# Side-chain substitutions in a minibinder against a Rhodobacterales tetratricopeptide repeat protein

Target (possibly one domain of the protein): MVSLIVAAFIYIPKYLDEEQRARDNSKGCKQYREFLQTAENWNKLGDTDQAKGVYNIAIDLFRKGKCTRIH

Starting binder, 76 residues: NKKKKKILKKAKKIIRELKGNDFTLSEVLGITQQLLDALDEVSDDEDDEEVRSELYRALDVAHKAIQSILAAKARQ

Co-folded model of the target and the binder:
Amino acid sequence: MVSLIVAAFIYIPKYLDEEQRARDNSKGCKQYREFLQTAENWNKLGDTDQAKGVYNIAIDLFRKGKCTRIH
Amino acid sequence: NKKKKKILKKAKKIIRELKGNDFTLSEVLGITQQLLDALDEVSDDEDDEEVRSELYRALDVAHKAIQSILAAKARQ
């Protein structure tokens, strides 16, 4: 049945994308993005060592939230 | 259960301290690391949802403190 094969190619990627969006909308992943932006703002001020401290927090939140999108 | 109540109490204490005091960036980063370590100790099940939610609230307060320190530094 061609329709089953076509449905798999269309709907499996859509289902996976929806699951990724649900994880990336979690509280932990929203906080990941907030800390990451703050780390970049510290880096723009030239405080690279302090930015590293904030980046490390963001990375930990990414892992704990099982986030999928890197920013 | 006794461990969960201690973590919840600590998270609430951290929130009060961050809102009531001025800290250096290094101090806030250390506090934030304590919160992340506490998140590792908390189970993913529903019984821990209150504790996990409070830890994320404390992380948000810590993040706002970091942003406030950044804003003050940018004005100099």

The site was a largely helical surface of the target. Nonpolar Phe35, Trp42, Leu45, Val54, Ile57 and Leu61 lay among charged residues including Lys27, Glu34, Asp47 and Lys64. The binder covered it with helices 2 and 3, and all substitutions were made in the binder. Every structure and change in binding reported here was predicted, not measured.

## Helix 3 near target Asn41, and the face of helix 2

Trial 1 introduced Arg57Glu and Leu70His into the starting design. Arg57 had no stable contact with the target, while Leu70 lay against target Asn41, Trp42 and Leu45. Predicted affinity was higher, and this variant became the running best. His70 kept those neighbours and added a hydrogen bond to the Asn41 backbone, whereas Glu57 stayed out of contact. That bond may have helped, but neither substitution was tested alone.

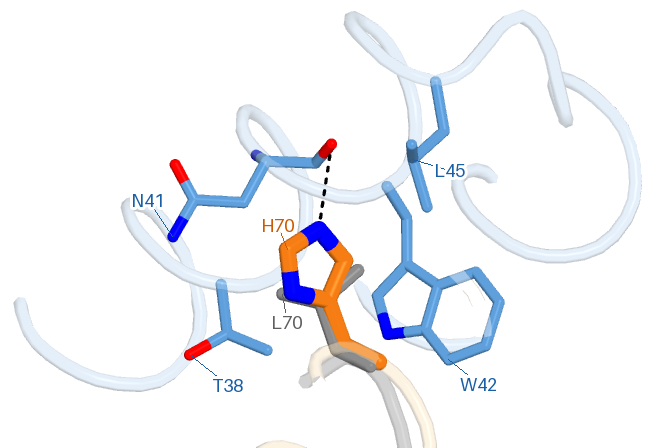
Leu70His beside target Thr38, Asn41, Trp42 and Leu45, with the old side chain in gray, the new one in orange and target residues in blue. Dashes in these pictures mark polar contacts in a single prediction; some don't hold up in repeat predictions, and the text doesn't count them.

Trial 2 combined Leu29Glu with Leu59Phe. Leu29 had packed against target Gly53, Val54 and Ile57, and Leu59 had only grazed target Gln31, Phe35 and Leu61. Predicted binding was far weaker, and no reliable complex emerged. Burying a carboxylate against a nonpolar patch is costly, though the larger ring at 59 could also have been responsible.

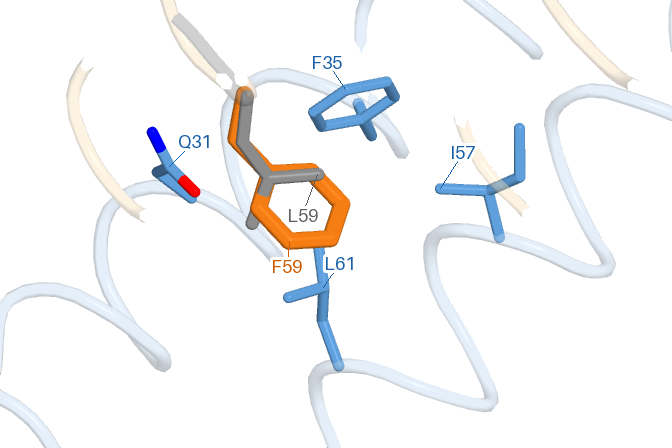
Leu59Phe laid onto the earlier pose, with target Gln31, Phe35, Ile57 and Leu61.

In trial 3, Leu25Arg replaced a contact with target Trp42 and Gln50, and Asp40Ser replaced the salt-bridge partner of target Lys64. The pair was predicted to diminish binding greatly. Arg25 formed a salt bridge with target Asp47 but no longer rested on Trp42, and Ser40 touched Lys64 without pairing charges. Binder Leu29 and Leu36 also lost contacts. The new bridge apparently could not offset these losses.

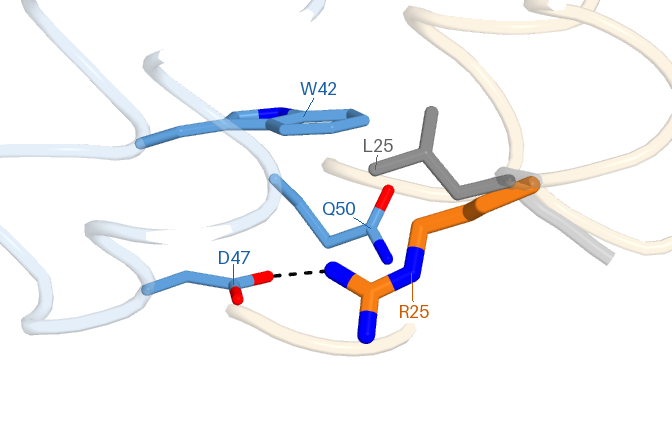
Leu25Arg with target Trp42, Asp47 and Gln50.

Trial 4 made the single substitution Leu36Asn, where leucine had nestled among target Ile57, Asp60, Leu61 and Lys64. Predicted affinity was much lower, and the binder could not be placed with confidence. A shorter, polar amide was probably a poor match for the hydrocarbon of Ile57 and Leu61.

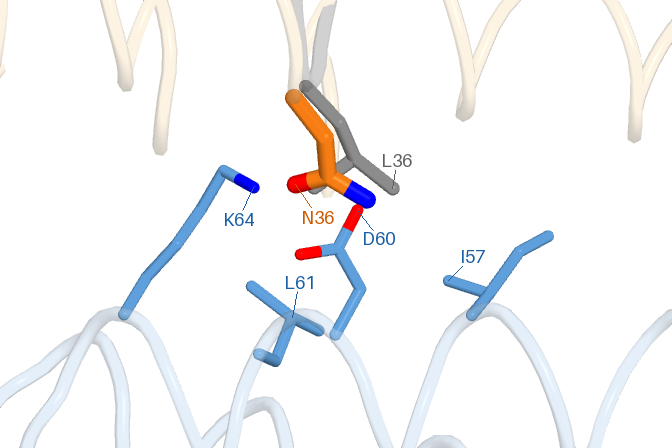
Leu36Asn overlaid on the earlier pose, with target Ile57, Asp60, Leu61 and Lys64.

Trial 5 paired Leu36Phe, at that same position, with Thr32Glu, where threonine had touched target Phe35 and Ile57. Predicted binding was far weaker, with no dependable binding geometry. Either a charge against nonpolar residues or an oversized ring could have accounted for this.

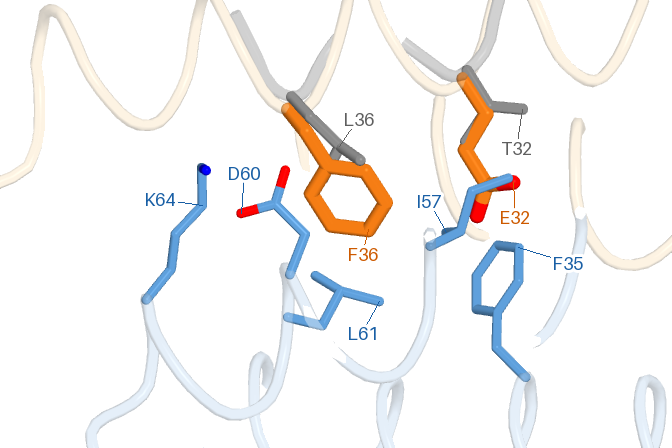
Leu36Phe and Thr32Glu on the earlier pose, with target Phe35, Ile57, Asp60, Leu61 and Lys64.

## Helix 3 at positions 59, 66 and 70, with helix 2 at position 29

Trial 6 tested His70Tyr. The histidine had contacted target Asn41, Trp42 and Leu45 and hydrogen-bonded to the Asn41 backbone. The substitution was predicted to diminish binding sharply, and the binder's placement became uncertain. Since leucine had also fitted here without that bond, the bulk of tyrosine was the likelier problem.

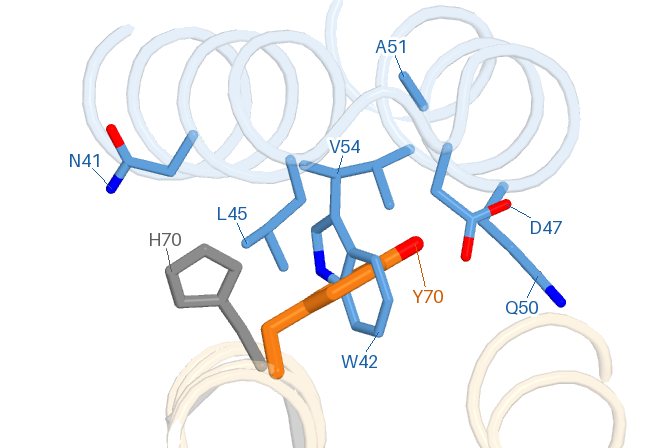
His70Tyr superimposed on the earlier pose, with target Asn41, Trp42, Leu45, Asp47, Gln50 and Val54 among the residues drawn.

Trial 7 made Leu59Tyr, at the leucine that brushed target Gln31, Phe35 and Leu61. Predicted affinity was much lower, and no trustworthy arrangement was found. The sparse original contacts did not explain so large an effect, but the ring may have crowded the interface or disturbed the binder's own helices.

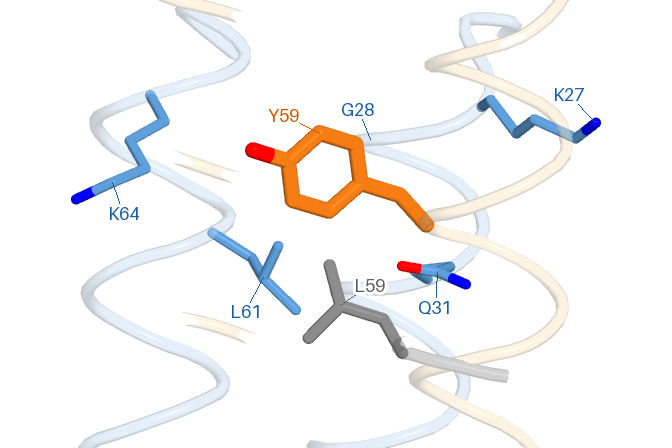
Leu59Tyr on the earlier pose, with target Lys27, Gly28, Gln31, Leu61 and Lys64.

Trial 8 changed the same leucine through Leu59Ile and added Ile66Phe, where isoleucine had leaned on target Trp42. Predicted binding was far weaker, without a credible model of the complex. Both substitutions preserved hydrophobicity, which suggested a problem of shape, either the branching at 59 or the bulk at 66.

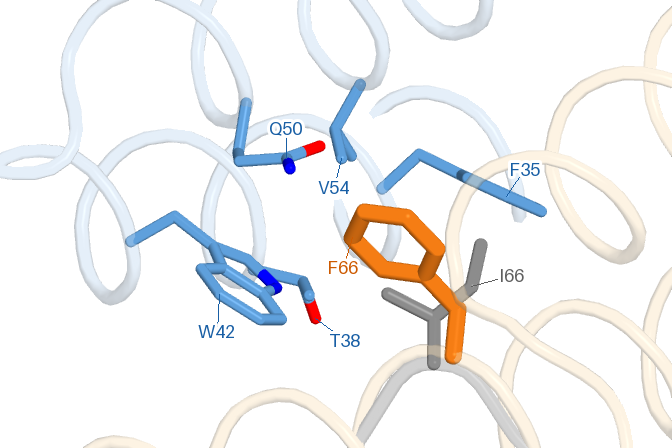
Ile66Phe laid over the earlier pose, with target Phe35, Thr38, Trp42, Gln50 and Val54.

Trial 9 combined Leu29Gln, opposite target Gly53, Val54 and Ile57, with Leu59Ala, near target Gln31, Phe35 and Leu61. Together they were predicted to diminish binding greatly. Gln29 hydrogen-bonded to the backbone of target Gln50 but left Val54, and Ala59 made only faint contact. Binder Thr32, Leu36 and Ile66 lost packing on target Phe35, Ile57 and Trp42, respectively, suggesting that the interface had loosened broadly.

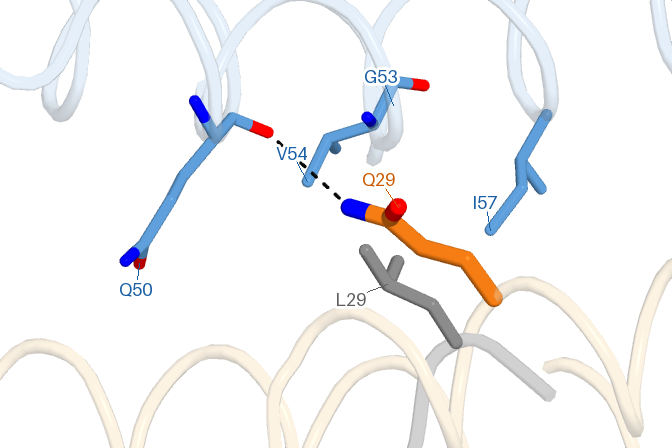
Leu29Gln with target Gln50, Gly53, Val54 and Ile57.

## Around target Glu34 and Trp42

Trial 10 made Asp60Glu in the binder, where the aspartate sat near the like charge of target Glu34. Predicted affinity was essentially unchanged, and the substitution was not kept. Glu60 remained close to Glu34, so any repulsion presumably persisted.

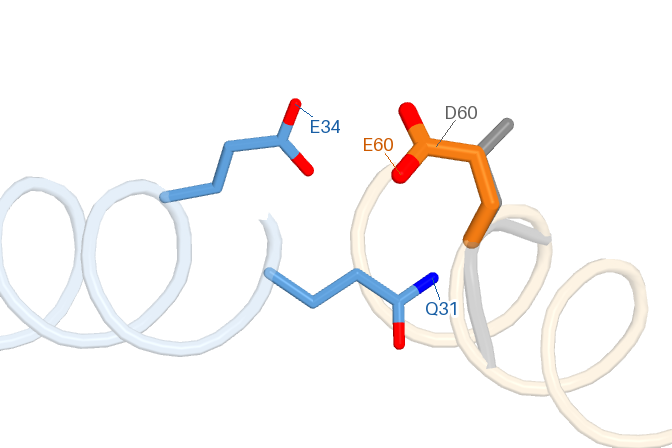
Binder Asp60Glu with target Gln31 and Glu34.

Trial 11 tested Leu25Met, at the leucine lying on target Trp42 and Gln50. The substitution was predicted to boost binding, and it joined Glu57 and His70 in the running best. Met25 touched the same residues, while binder Leu29 lost contact with target Val54. The contacts alone did not explain the gain, although a longer, flexible, nonpolar side chain may have fitted the tryptophan ring more closely.

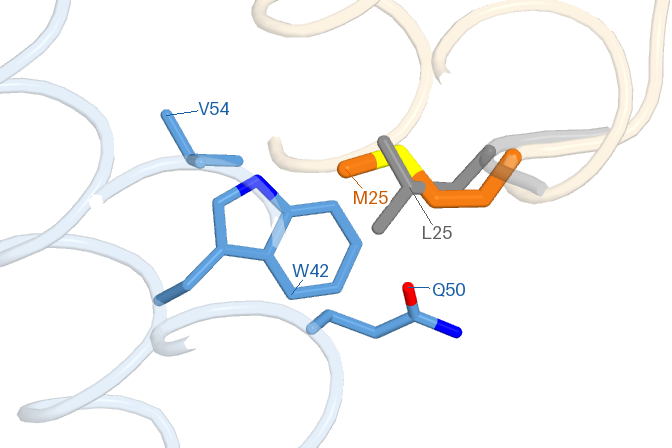
Leu25Met with target Trp42, Gln50 and Val54.

Trial 12 introduced His63Leu. The histidine had packed against target Glu34, Phe35 and Thr38, hydrogen-bonding to Thr38 and the Glu34 backbone. Predicted binding was about the same, so histidine stayed. Leu63 preserved the packing without those bonds, and binder Gln67 gained a hydrogen bond to Thr38, which perhaps compensated.

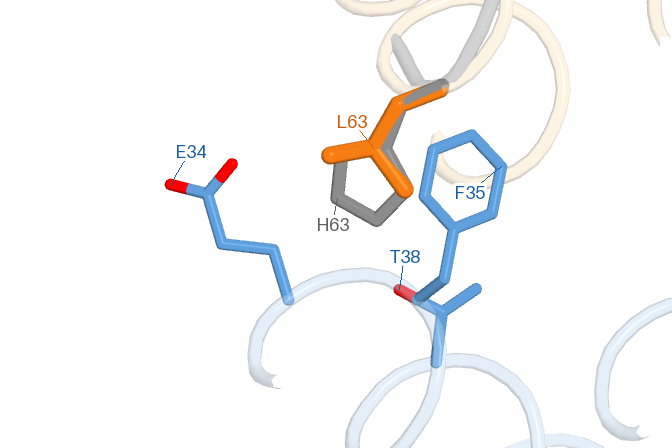
His63Leu with target Glu34, Phe35 and Thr38.

In trial 13, Ile69Leu altered another residue resting on target Trp42. Predicted affinity hardly moved, and the running best stood. Leu69 kept the contact, and binder Ala74 reached target Leu45. Either aliphatic isomer seemed adequate here.

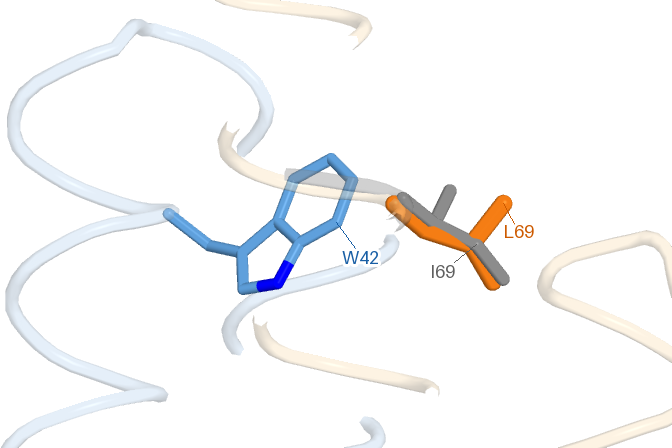
Ile69Leu with target Trp42.

Trial 14 combined Met25Val, against target Trp42 and Gln50, with His70Leu, against target Asn41, Trp42 and Leu45. Predicted binding was far weaker. Both new residues kept those neighbours, but the hydrogen bond to the Asn41 backbone disappeared, and binder Lys73 left Leu45 as Ala74 met it. Short, branched valine may have covered Trp42 less well, although its effect was not isolated.

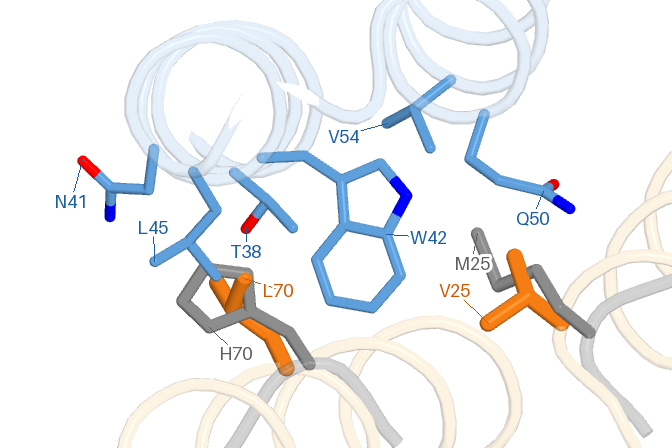
His70Leu and Met25Val with target Thr38, Asn41, Trp42, Leu45, Gln50 and Val54.

## The target's Lys27 to Thr38 stretch and the binder's N terminus

Trial 15 paired Tyr56His with His63Leu. Tyr56 had lain on target Lys27 and Gly28, with a backbone hydrogen bond to target Gln31, while His63 had engaged target Glu34, Phe35 and Thr38. Predicted affinity was similar, and neither substitution was retained. His56 left Gly28 but added a hydrogen bond to Gln31, and Leu63 behaved as before. Binder Asp60 gained a salt bridge to Lys27 and a hydrogen bond to Gln31. Such polar contacts may have been worth little more than the bonds to water they replaced.

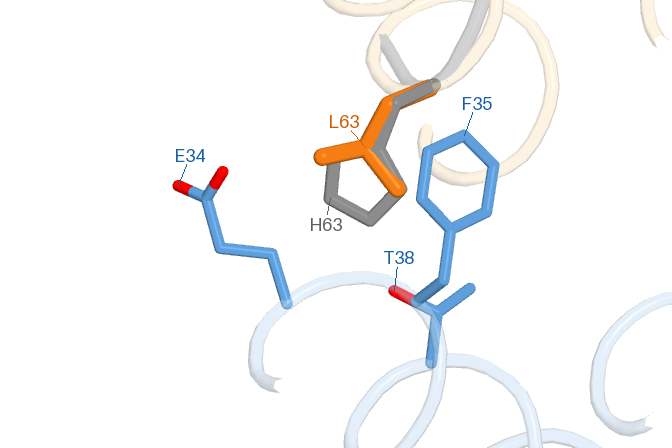
His63Leu with target Glu34, Phe35 and Thr38.

Trial 16 made Thr32Ser, removing a methyl group from a residue touching target Phe35 and Ile57. No clear change in binding was predicted, and threonine was kept. Ser32 contacted only Ile57, while binder Leu29 regained target Val54. A small, uncharged residue appeared sufficient.

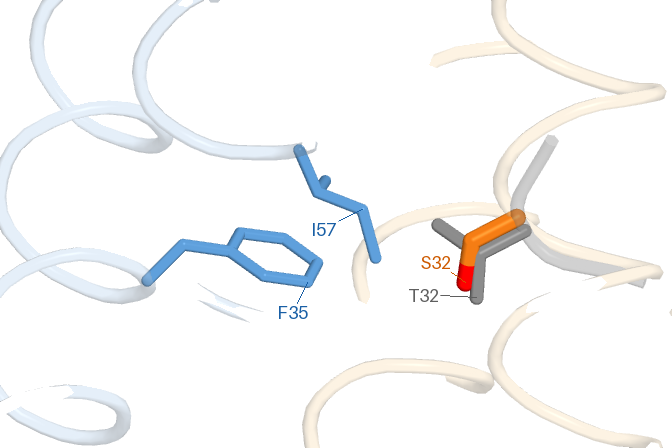
Thr32Ser with target Phe35 and Ile57.

Trial 17 tested Asn1Ser at the N terminus, which made no lasting contact with the target. Predicted affinity stayed level, leaving the running best in place. Ser1 was likewise away from the interface, which probably explained the result.

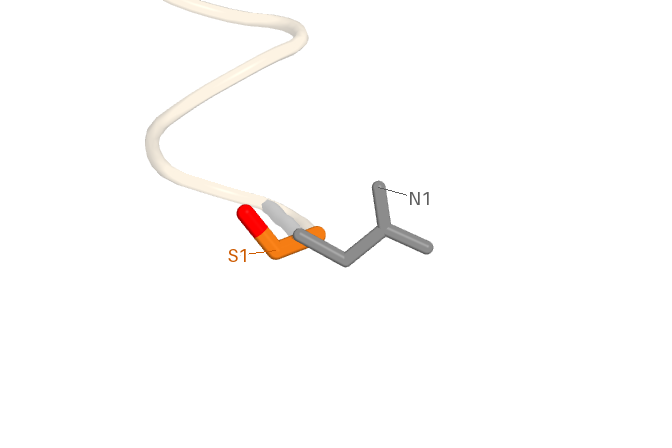
Asn1Ser, with no target residue close enough to be drawn.

Trial 18 combined His63Asn and His70Leu. His63 had hydrogen-bonded to target Glu34 and Thr38, and His70 to target Asn41. Predicted binding was comparable, and the pair was not adopted. Asn63 kept both bonds but packed only on target Phe35, while Leu70 retained its packing without the bond. Elsewhere, binder Ser53 bonded to target Lys27, and binder Asp60 was no longer near Glu34. The tolerance of Leu70 here pointed toward Val25 as the main liability in trial 14 and left the source of the gain in trial 1 uncertain.

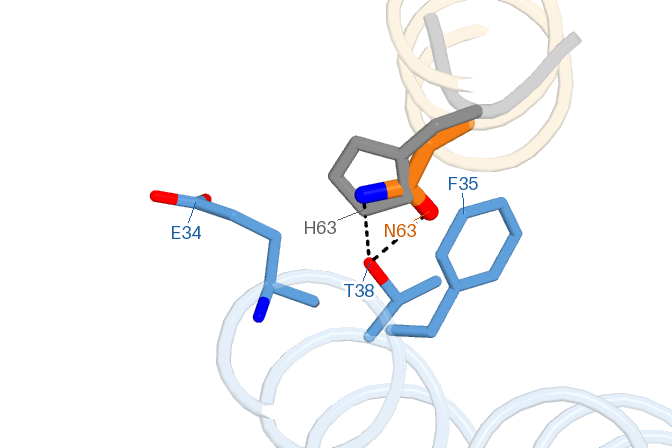
His63Asn with target Glu34, Phe35 and Thr38.

## The complex as a whole

The best design came from trial 11 and carried Leu25Met, Arg57Glu and Leu70His. Its predicted affinity was higher than that of the starting design, and its interface was modelled with confidence.

Final binder: NKKKKKILKKAKKIIRELKGNDFTMSEVLGITQQLLDALDEVSDDEDDEEVRSELYEALDVAHKAIQSIHAAKARQ

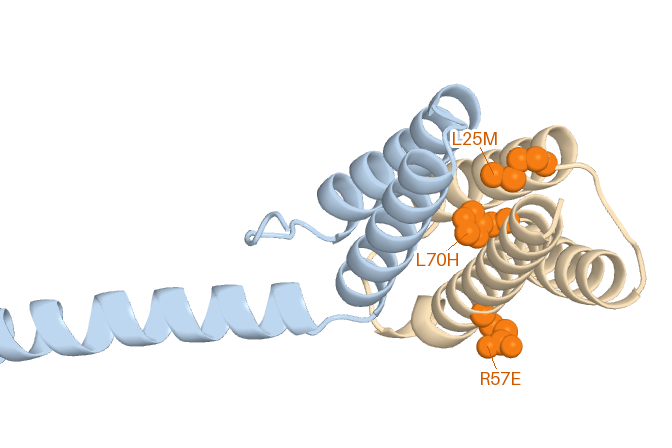
The final complex, with the target in pale blue, the binder in pale orange and side chains that differ from the start as orange spheres.

The predictions favored a binder that surrounded target Trp42 with moderately sized side chains: methionine at 25, isoleucine at 66, isoleucine or leucine at 69, and histidine or leucine at 70. On helix 2, they favored leucines at 29 and 36 facing the target's Gly53 to Leu61 stretch, with small, uncharged threonine or serine at 32. Leucine was also preferred at 59 despite its light contact, as every variant that replaced it had much weaker predicted binding.

Salt bridges from binder Asp40 to target Lys64 and from binder Lys73 to target Asp47 flanked this core, though neither was tested alone. Position 63 was more permissive, accommodating histidine, leucine or asparagine, and position 56 accepted tyrosine or histidine.

The predictions most clearly disfavored asparagine at 36 and tyrosine at 59 or 70. Paired substitutions also argued, less directly, against arginine or valine at 25, glutamate or glutamine at 29, glutamate at 32, and phenylalanine at 36, 59 or 66. Overall, they favored close nonpolar fit over added bulk or polar contacts gained at the expense of packing.